# Shaping a nanobody against a DUF4097 family protein

The target is a DUF4097 family beta strand repeat-containing protein from Bacillales, possibly a single domain of it.

Target sequence: MLLRLLFQAVLSKKLETKNDDIILSEVNIKGSVDASLSNGNIEVTKVAVDDALKLKTKNGDITGTVKGSYDVFRISSKASKGKNNLPEDKREGAKTLEVSSNNGDISLEFVD

Starting nanobody: EVQLVESGGGLVQAGGSLRLSCVASGISLSDSLVAWYRQPPGNERDWVATIYGDKTRYADSVKGRFTVSRDNAKNTLYLQMNSLEPEDTATYYCWDNGANIWGQGTLVTVSS

Computed backbone of the complex, before any changes:
Amino acid sequence: MLLRLLFQAVLSKKLETKNDDIILSEVNIKGSVDASLSNGNIEVTKVAVDDALKLKTKNGDITGTVKGSYDVFRISSKASKGKNNLPEDKREGAKTLEVSSNNGDISLEFVD
Amino acid sequence: EVQLVESGGGLVQAGGSLRLSCVASGISLSDSLVAWYRQPPGNERDWVATIYGDKTRYADSVKGRFTVSRDNAKNTLYLQMNSLEPEDTATYYCWDNGANIWGQGTLVTVSS
């Protein structure tokens, strides 16, 4: 089952699924997003959060765009067996970005 | 019109204290993630402290010396800076995540 969120100004959201892709498109979250799944991809397009964006999958890729400048995020990321375009540990930033995949790639870009 | 205006900067001796203010107009700071950043002369802008609701976070370099707070009635963000060091010399900016705006900055110079 495909879980898609297209809402503006949504409150904090926790998303869990086992075998479905998670797609977040052009949403603005006043709090945090905590999205996790076991088998599937996480795709984000111009997702904005006020506090924390946490994306986790065991088997799949995490790709897309995050709204905001790179320098406003503290970043923790790990791609255990895949490629990762993010630093594993960037301690400085007003907001939090946590991203992990065991068996997949991480490719996130920052847009205004 | 949405504005953030910092004040309170100046020249202070090492070991001294200073309190910065950031007055917001056109937006409410009570609902936002707001932060202090600083830009040392000739360097990139560095994160200093964040307040969101009741939660505060600090860069390691200022933890224990700086305190961020907010007066919602005055729509004002504060930064109390104690035990100042020459390395704290910078232009200090406040930033509101919701509106993605910066103030003009206030200069703090710490002399040895």
């Amino acid at each position: 089952m495909l879980l898609r969120l297209l809402f503006q100004a949504v409150l904090s959201k926790k998303l869990e699924t086992k075998n479905d892709d998670i797609i977040l498109s052009e949403v603005n979250i006043k709090g945090s997003v905590d999205a996790s799944l076991s088998n599937g991809n996480i795709e984000v397009t111009k997702v904005a959060v006020d506090d924390a964006l946490k994306l986790k999958t065991k088997n799949g890729d995490i790709t897309g765009t995050v709204k905001g400048s790179y320098d406003v995020f503290r970043i923790s990321s790990k791609a255990s067996k895949g490629k990762n375009n993010l630093p594993e540990d960037k301690r400085e930033g007003a907001k939090t970005l946590e991203v992990s995949s065991n068996n997949g790639d991480i490719s996130l870009e920052f847009v205004d | 019109e949405v504005q953030l205006v910092e004040s309170g900067g100046g020249l202070v001796q090492a070991g001294g204290s200073l309190r910065l203010s950031c007055v917001a107009s056109g937006i409410s700071l009570s609902d936002s993630l707001v932060a202090w950043y600083r830009q040392p002369p000739g360097n990139e802008r560095d994160w200093v402290a964040t307040i969101y609701g009741d939660k505060t976070r600090y860069a390691d370099s200022v933890k224990g010396r700086f305190t961020v707070s907010r007066d919602n009635a005055k729509n004002t963000l504060y930064l109390q800076m104690n035990s100042l060091e020459p390395e704290d010399t910078a232009t200090y900016y406040c930033w509101d995540n919701g509106a993605n705006i910066w103030g003009q900055g206030t200069l703090v110079t710490v002399s040895s």

The site consists mostly of target loops, which carry Lys30, Asp50, Asp51 and Arg91 through Ala94. The target also contributes helical Asp71 and Val72, and strand residues including Arg74 and Lys95.

Numbering runs sequentially along each chain, without an antibody scheme. All structures and effects on binding here are computed, not measured. Each step edits the current lead, the best nanobody so far.

## CDR3 and neighbouring contacts

What follows from tyrosine in place of Trp95 and phenylalanine in place of Gly98, both in CDR3?

Predicted affinity decreases. The binder's Trp95 rests against target Val72, Ala94 and Lys95, while its Gly98 has no steady contact. The variant cannot be placed reliably on the target, and neither edit can be blamed alone.

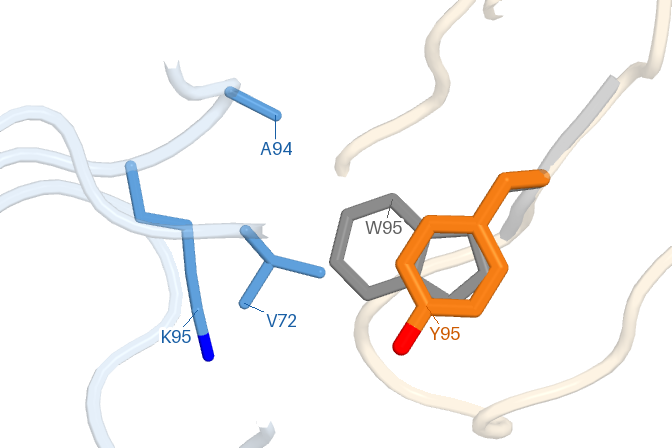
Tyrosine (orange) in place of Trp95 (gray), overlaid on the earlier pose, with target Val72, Ala94 and Lys95 (blue). The close-ups each come from a single predicted structure, whose polar contacts are dashed; the discussion ignores those that don't recur across predictions.

How does phenylalanine in place of Asn97 fare?

The variant is expected to be a weaker binder. The CDR3 asparagine hydrogen-bonds to target Asp50 and Lys95. A phenyl ring cannot supply those bonds, which may be why no dependable pose emerges.

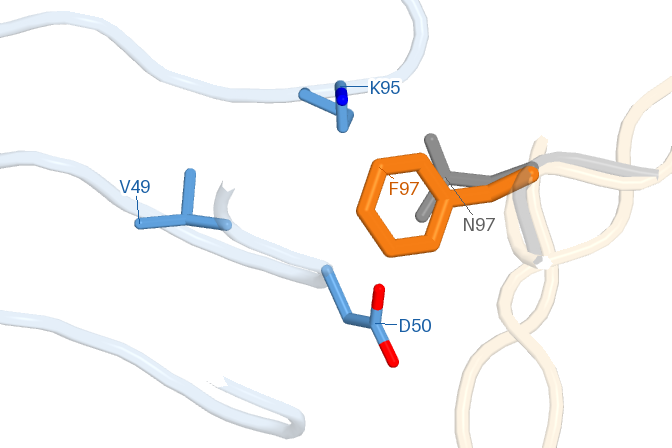
Phenylalanine in place of Asn97, overlaid on the earlier pose, with target Val49, Asp50 and Lys95.

What about tyrosine in place of Thr50, in CDR2?

The predicted effect is negative. The threonine sits against target Ala94, and with tyrosine the binding geometry is uncertain. There may be too little room for a ring.

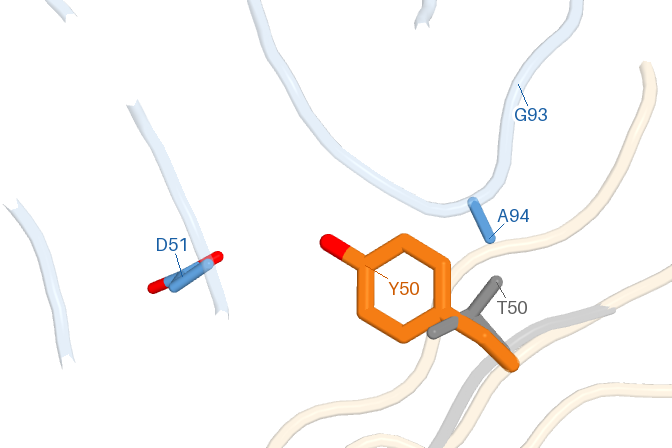
Tyrosine in place of Thr50, overlaid on the earlier pose, with target Gly93 and Ala94.

Does isoleucine in place of Leu33, in CDR1, make a difference?

Predicted affinity decreases. Leucine touches target Asp50, Ala94 and Lys95, whereas the variant has no trustworthy placement. The two side chains match in size, so shape probably matters.

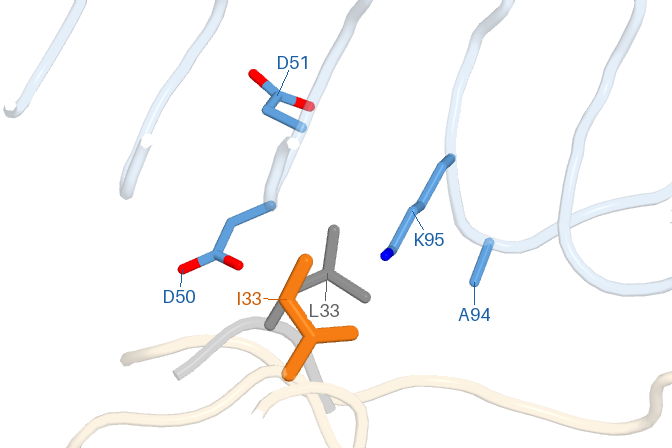
Isoleucine in place of Leu33, with target Asp50, Asp51, Ala94 and Lys95.

What happens with valine in place of Leu33, tyrosine in place of Trp95 and serine in place of Asn97?

Predicted affinity increases, and this becomes the current lead. Valine lies against target Asp50 and Asp51, and tyrosine keeps the tryptophan's three partners. Serine hydrogen-bonds to the backbone of target Asp50 and uses both its side chain and backbone to bond with target Lys95. Elsewhere, the binder's Trp102 reaches target Val72, while its Tyr52 loses a bond to the backbone of target Lys30. Three smaller side chains may let the surfaces settle together, though no single edit can take the credit.

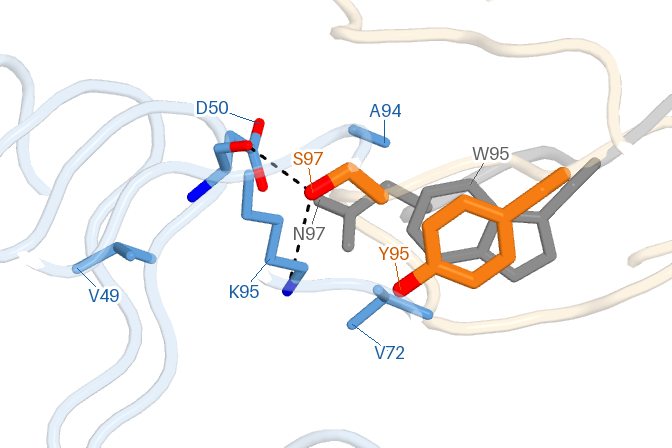
Serine in place of Asn97 and tyrosine in place of Trp95, with target Asp50, Val72 and Lys95.

## The CDR1 loop

What is the effect of phenylalanine in place of Val33?

The design is expected to be a much weaker binder. Valine's fit against target Asp50 and Asp51 gives way to an unresolved complex. A bulky, nonpolar ring plausibly crowds these acidic residues.

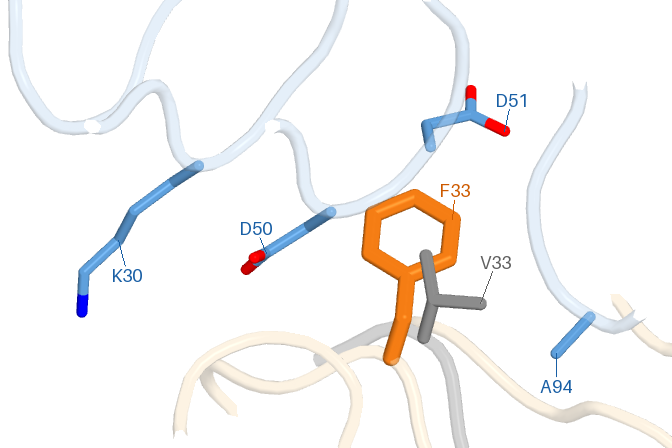
Phenylalanine in place of Val33, with target Lys30, Asp50, Asp51 and Ala94.

And asparagine in place of Val34, next door?

The predicted effect is positive, and the edit is kept. Neither residue contacts the target steadily. However, the binder's Val33 backbone and Ser97 each gain a hydrogen bond to target Asp50, and packing against target Ala94 passes from the binder's Tyr37 to its Val33. The benefit seems indirect, perhaps through a shift in loop shape.

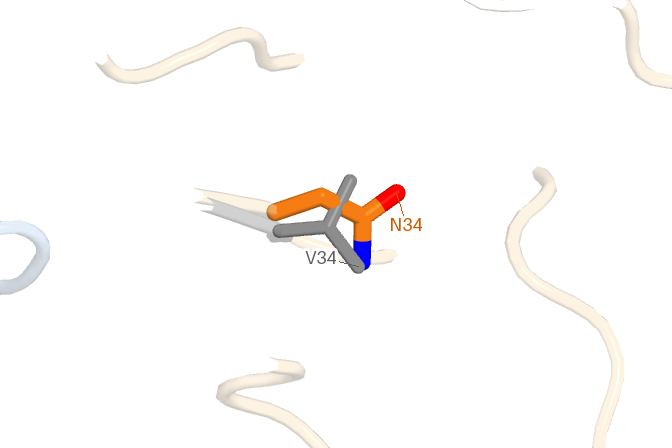
Asparagine in place of Val34, with no target residue close enough to draw.

## The loops around target Asp50, Ala94 and Lys95

What comes of arginine in place of Ser32, asparagine in place of Tyr52 and tryptophan in place of Arg57?

Predicted affinity decreases sharply. In the current lead, Ser32 grazes target Asp50, Tyr52 leans on target Asp51, and Arg57 of CDR2 hydrogen-bonds to the target backbone at Gly93 and Ala94. The variant has no reliable pose. Losing arginine's bonds is one possible cause, but this step does not isolate it.

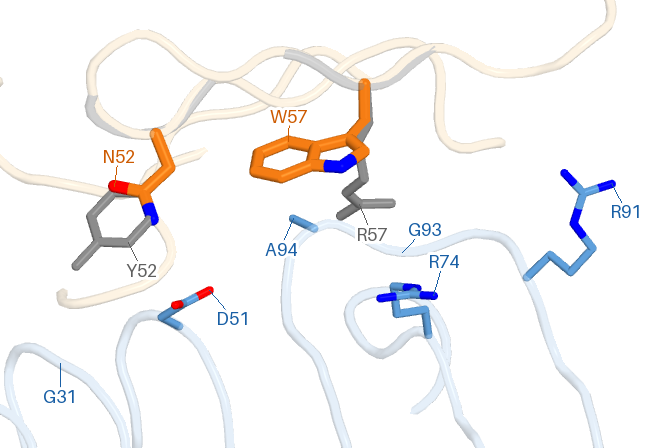
Tryptophan in place of Arg57 and asparagine in place of Tyr52, overlaid on the earlier pose, with target Asp51, Gly93 and Ala94.

How does the design respond to leucine in place of Thr50, lysine in place of Arg57 and phenylalanine in place of Tyr95?

The predicted effect is strongly negative. All three original residues lie by target Ala94, and their replacements' contacts are uncertain. Lysine preserves charge but lacks arginine's forked set of hydrogen-bond donors, while the other edits each remove a hydroxyl. Any of these could matter.

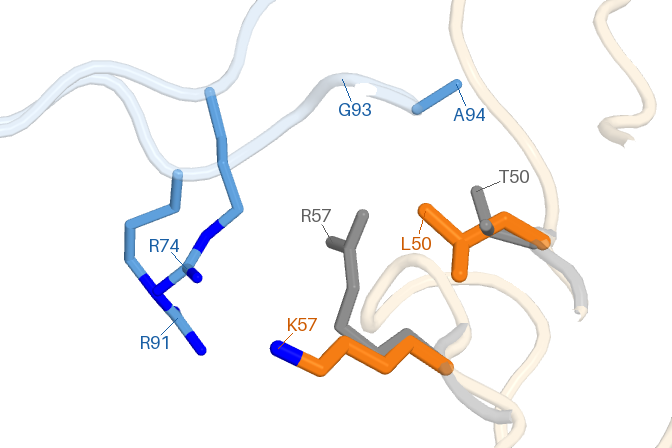
Lysine in place of Arg57 and leucine in place of Thr50, overlaid on the earlier pose, with target Gly93 and Ala94.

What does aspartate in place of Asn100, in CDR3, do?

A weaker binder is expected. Asparagine brushes target Gly68 and Asp112, but aspartate brushes only the glycine. The binder's Val33 also loses target Ala94, and its Ser97 loses packing and a backbone bond with target Lys95. Repulsion from target Asp112 may displace the loop.

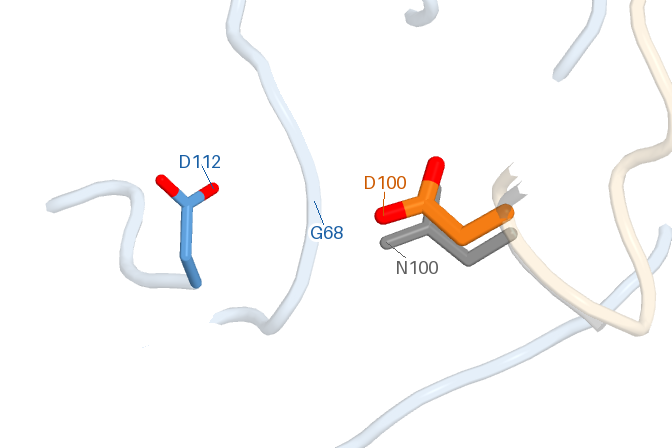
Aspartate in place of Asn100, with target Gly68 and Asp112.

What results from histidine in place of Ser32 with tyrosine in place of Arg57?

Predicted affinity decreases greatly, with no clear pose. Serine only skims target Asp50, whereas arginine bonds to the target backbone and lies against target Arg74. Removing that like-charge pairing might seem helpful, but the bonds may be worth more, or histidine may carry its own cost.

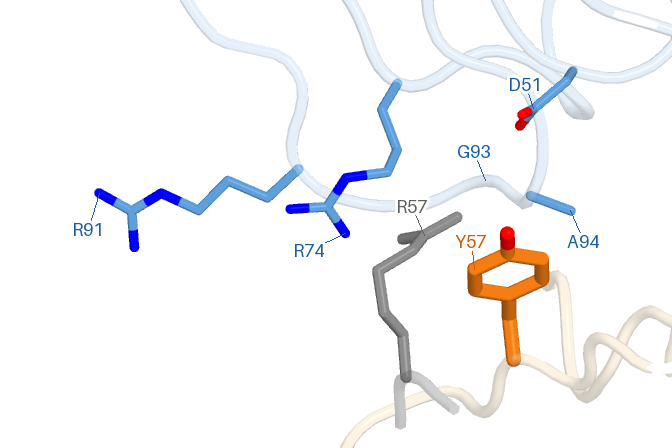
Tyrosine in place of Arg57, with target Arg74, Gly93 and Ala94.

How about isoleucine in place of Tyr95 and arginine in place of Ser97?

This is expected to be a far weaker binder. It gives up the ring against target Val72, Ala94 and Lys95, and the small hydroxyl between target Asp50 and Lys95. The new contacts are unresolved. Arginine could attract the aspartate, but may be too long and repel the lysine.

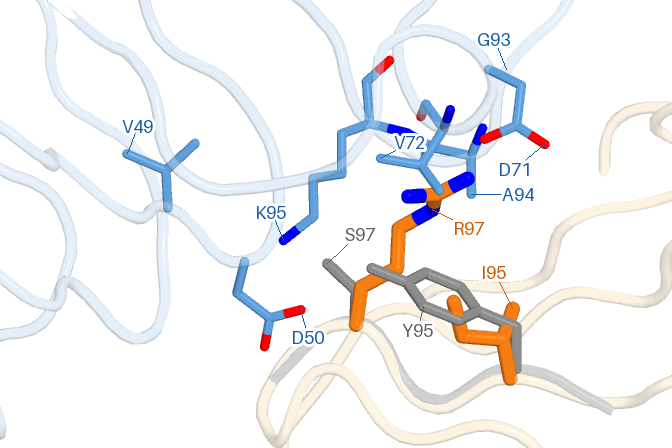
Arginine in place of Ser97 and isoleucine in place of Tyr95, overlaid on the earlier pose, with target Asp50, Val72 and Lys95.

What if the only edit is leucine in place of Ser97?

The predicted effect is strongly negative. Leucine's side chain cannot reproduce serine's hydrogen bonds to target Asp50 and Lys95, and no convincing complex emerges. Together with the other variants here, this suggests a need for something small and polar.

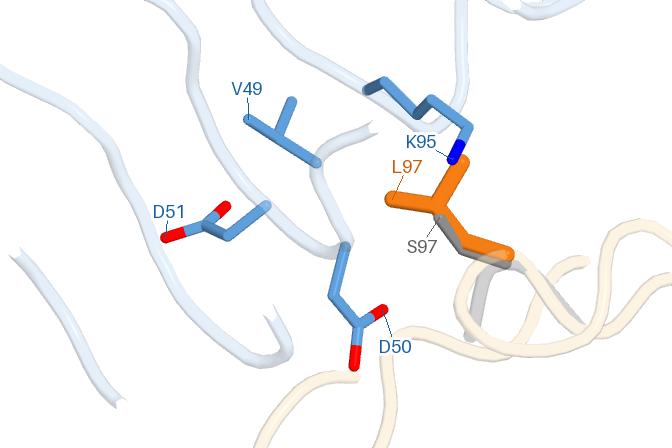
Leucine in place of Ser97, overlaid on the earlier pose, with target Asp50 and Lys95.

Where do lysine in place of Thr50, methionine in place of Arg57 and tryptophan in place of Tyr95 leave the design?

Predicted affinity decreases steeply, and the pose is in doubt. Methionine cannot make arginine's bonds to target Gly93 and Ala94, and the other edits add bulk by the same loop. Their separate costs are unknown.

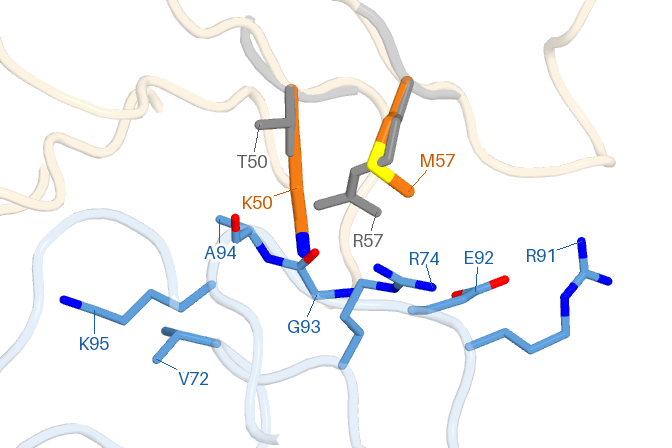
Methionine in place of Arg57 and lysine in place of Thr50, overlaid on the earlier pose, with target Arg74, Gly93 and Ala94.

## Across CDR2 and CDR3

What happens with asparagine in place of Tyr52 and phenylalanine in place of Gly98?

The variant is expected to be a stronger binder and becomes the current lead. Asparagine hydrogen-bonds to target Asp51, which tyrosine only rests against. Phenylalanine keeps glycine's backbone bond to target Asp50 and adds packing against target Ile29, Lys30 and Asp50, although the binder's Val33 loses target Ala94. Either gain could explain the result. Both edits appear in earlier losing combinations, so such a loss need not rule out each component.

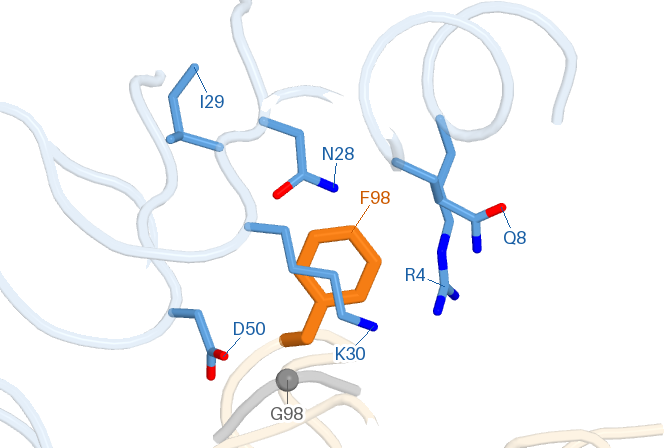
Phenylalanine in place of Gly98, with target Ile29, Lys30 and Asp50.

How do methionine in place of Thr50 and tryptophan in place of Tyr95 fare?

The predicted effect is heavily negative. Threonine lightly touches target Gly93 and Ala94, and tyrosine meets target Val72, Ala94 and Lys95. Enlarging both may overfill this region, though the variant's placement is too uncertain to show it.

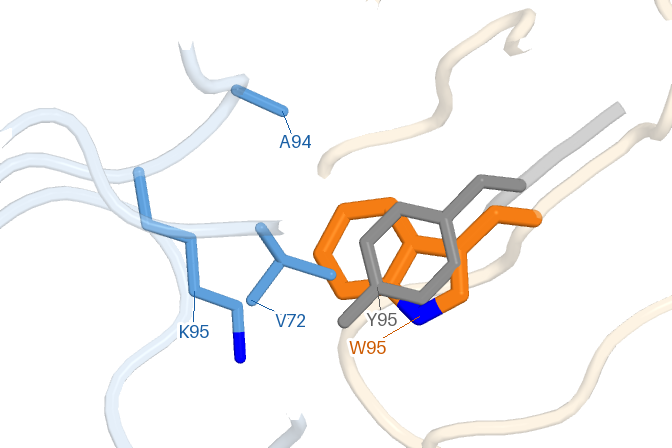
Tryptophan in place of Tyr95, with target Val72, Ala94 and Lys95.

Does glutamate in place of Gly53, in CDR2, change anything?

Predicted affinity increases, and the edit is carried forward. Neither residue has a steady target partner, so the contacts do not explain the gain.

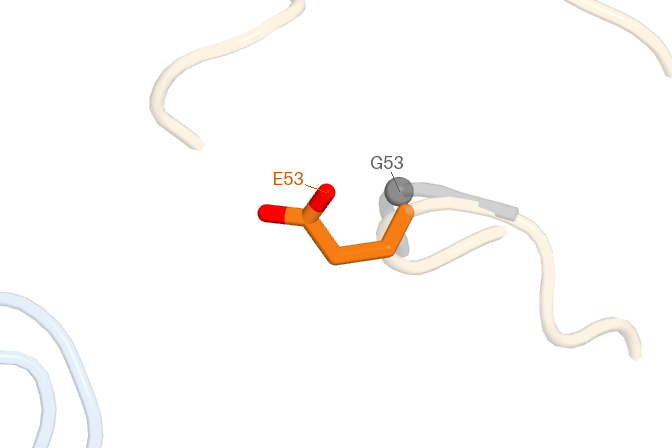
Glutamate in place of Gly53, with no target residue close enough to draw.

What follows from threonine in place of Asn52, valine in place of Tyr95 and isoleucine in place of Phe98?

A much weaker binder is expected. This step removes the amide bonded to target Asp51 and the rings against target Val72 and Ile29. No reliable pose remains, perhaps because the shorter, branched replacements cannot reach those partners.

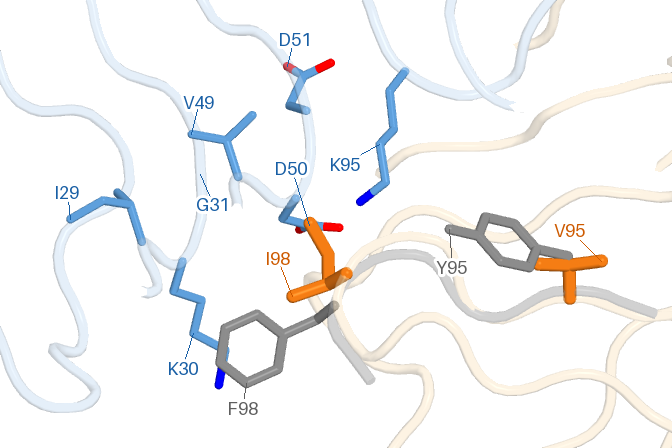
Isoleucine in place of Phe98 and valine in place of Tyr95, overlaid on the earlier pose, with target Ile29, Lys30 and Lys95.

What about threonine in place of Asn52 with serine in place of Asn100?

Predicted affinity decreases. The asparagines hydrogen-bond to target Asp51 and Asp112 respectively, whereas threonine only grazes its partner and serine has no lasting contact. The binder's Asp31 also loses its salt bridge to target Lys30. Polarity without sufficient reach seems inadequate here.

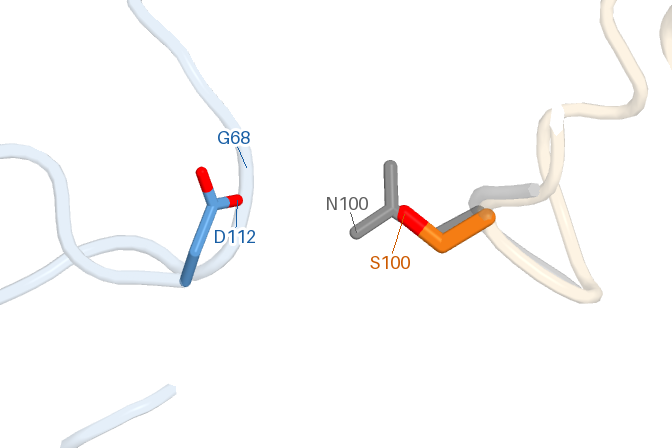
Serine in place of Asn100, with target Gly68 and Asp112.

## The whole interface

The best design carries Val33, Asn34, Asn52, Glu53, Tyr95, Ser97 and Phe98. It is expected to be a far stronger binder than the starting nanobody, and its interface is modelled with confidence.

Final sequence: EVQLVESGGGLVQAGGSLRLSCVASGISLSDSVNAWYRQPPGNERDWVATINEDKTRYADSVKGRFTVSRDNAKNTLYLQMNSLEPEDTATYYCYDSFANIWGQGTLVTVSS

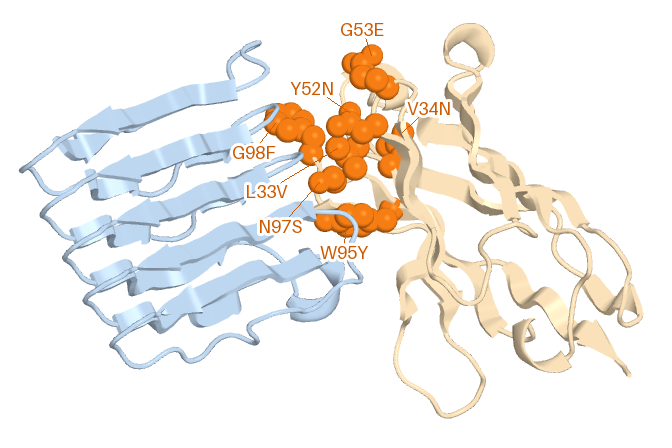
The final complex, with the target pale blue, the binder pale orange and side chains that differ from the start as orange spheres.

The predictions favor a binder that surrounds target Asp50, Asp51 and Lys95 with hydrogen bonds. On the nanobody, that means small, polar Ser97, compact Val33 and an amide at position 52. Aromatic Tyr95 and Phe98 supply packing, though each arrives alongside other edits. The binder's Asn34 and Glu53 each help without steady target contact.

The binder's Arg57 and framework Tyr37 hold the target backbone around Ala94, supported by framework Trp47 and Trp102 against target Gly93 and Val72 respectively. Its Asn100 bonds to target Asp112, while its Asp31, Arg45 and Asp60 form salt bridges with target Lys30, Asp71 and Arg91.

The predictions disfavor bulk at binder position 97, phenylalanine or isoleucine at 33, tyrosine at 50 and aspartate at 100. Combinations that enlarge the binder's Thr50, replace its Arg57 or remove its ring at 95 also consistently lower predicted affinity, although those steps cannot assign the loss to a single edit.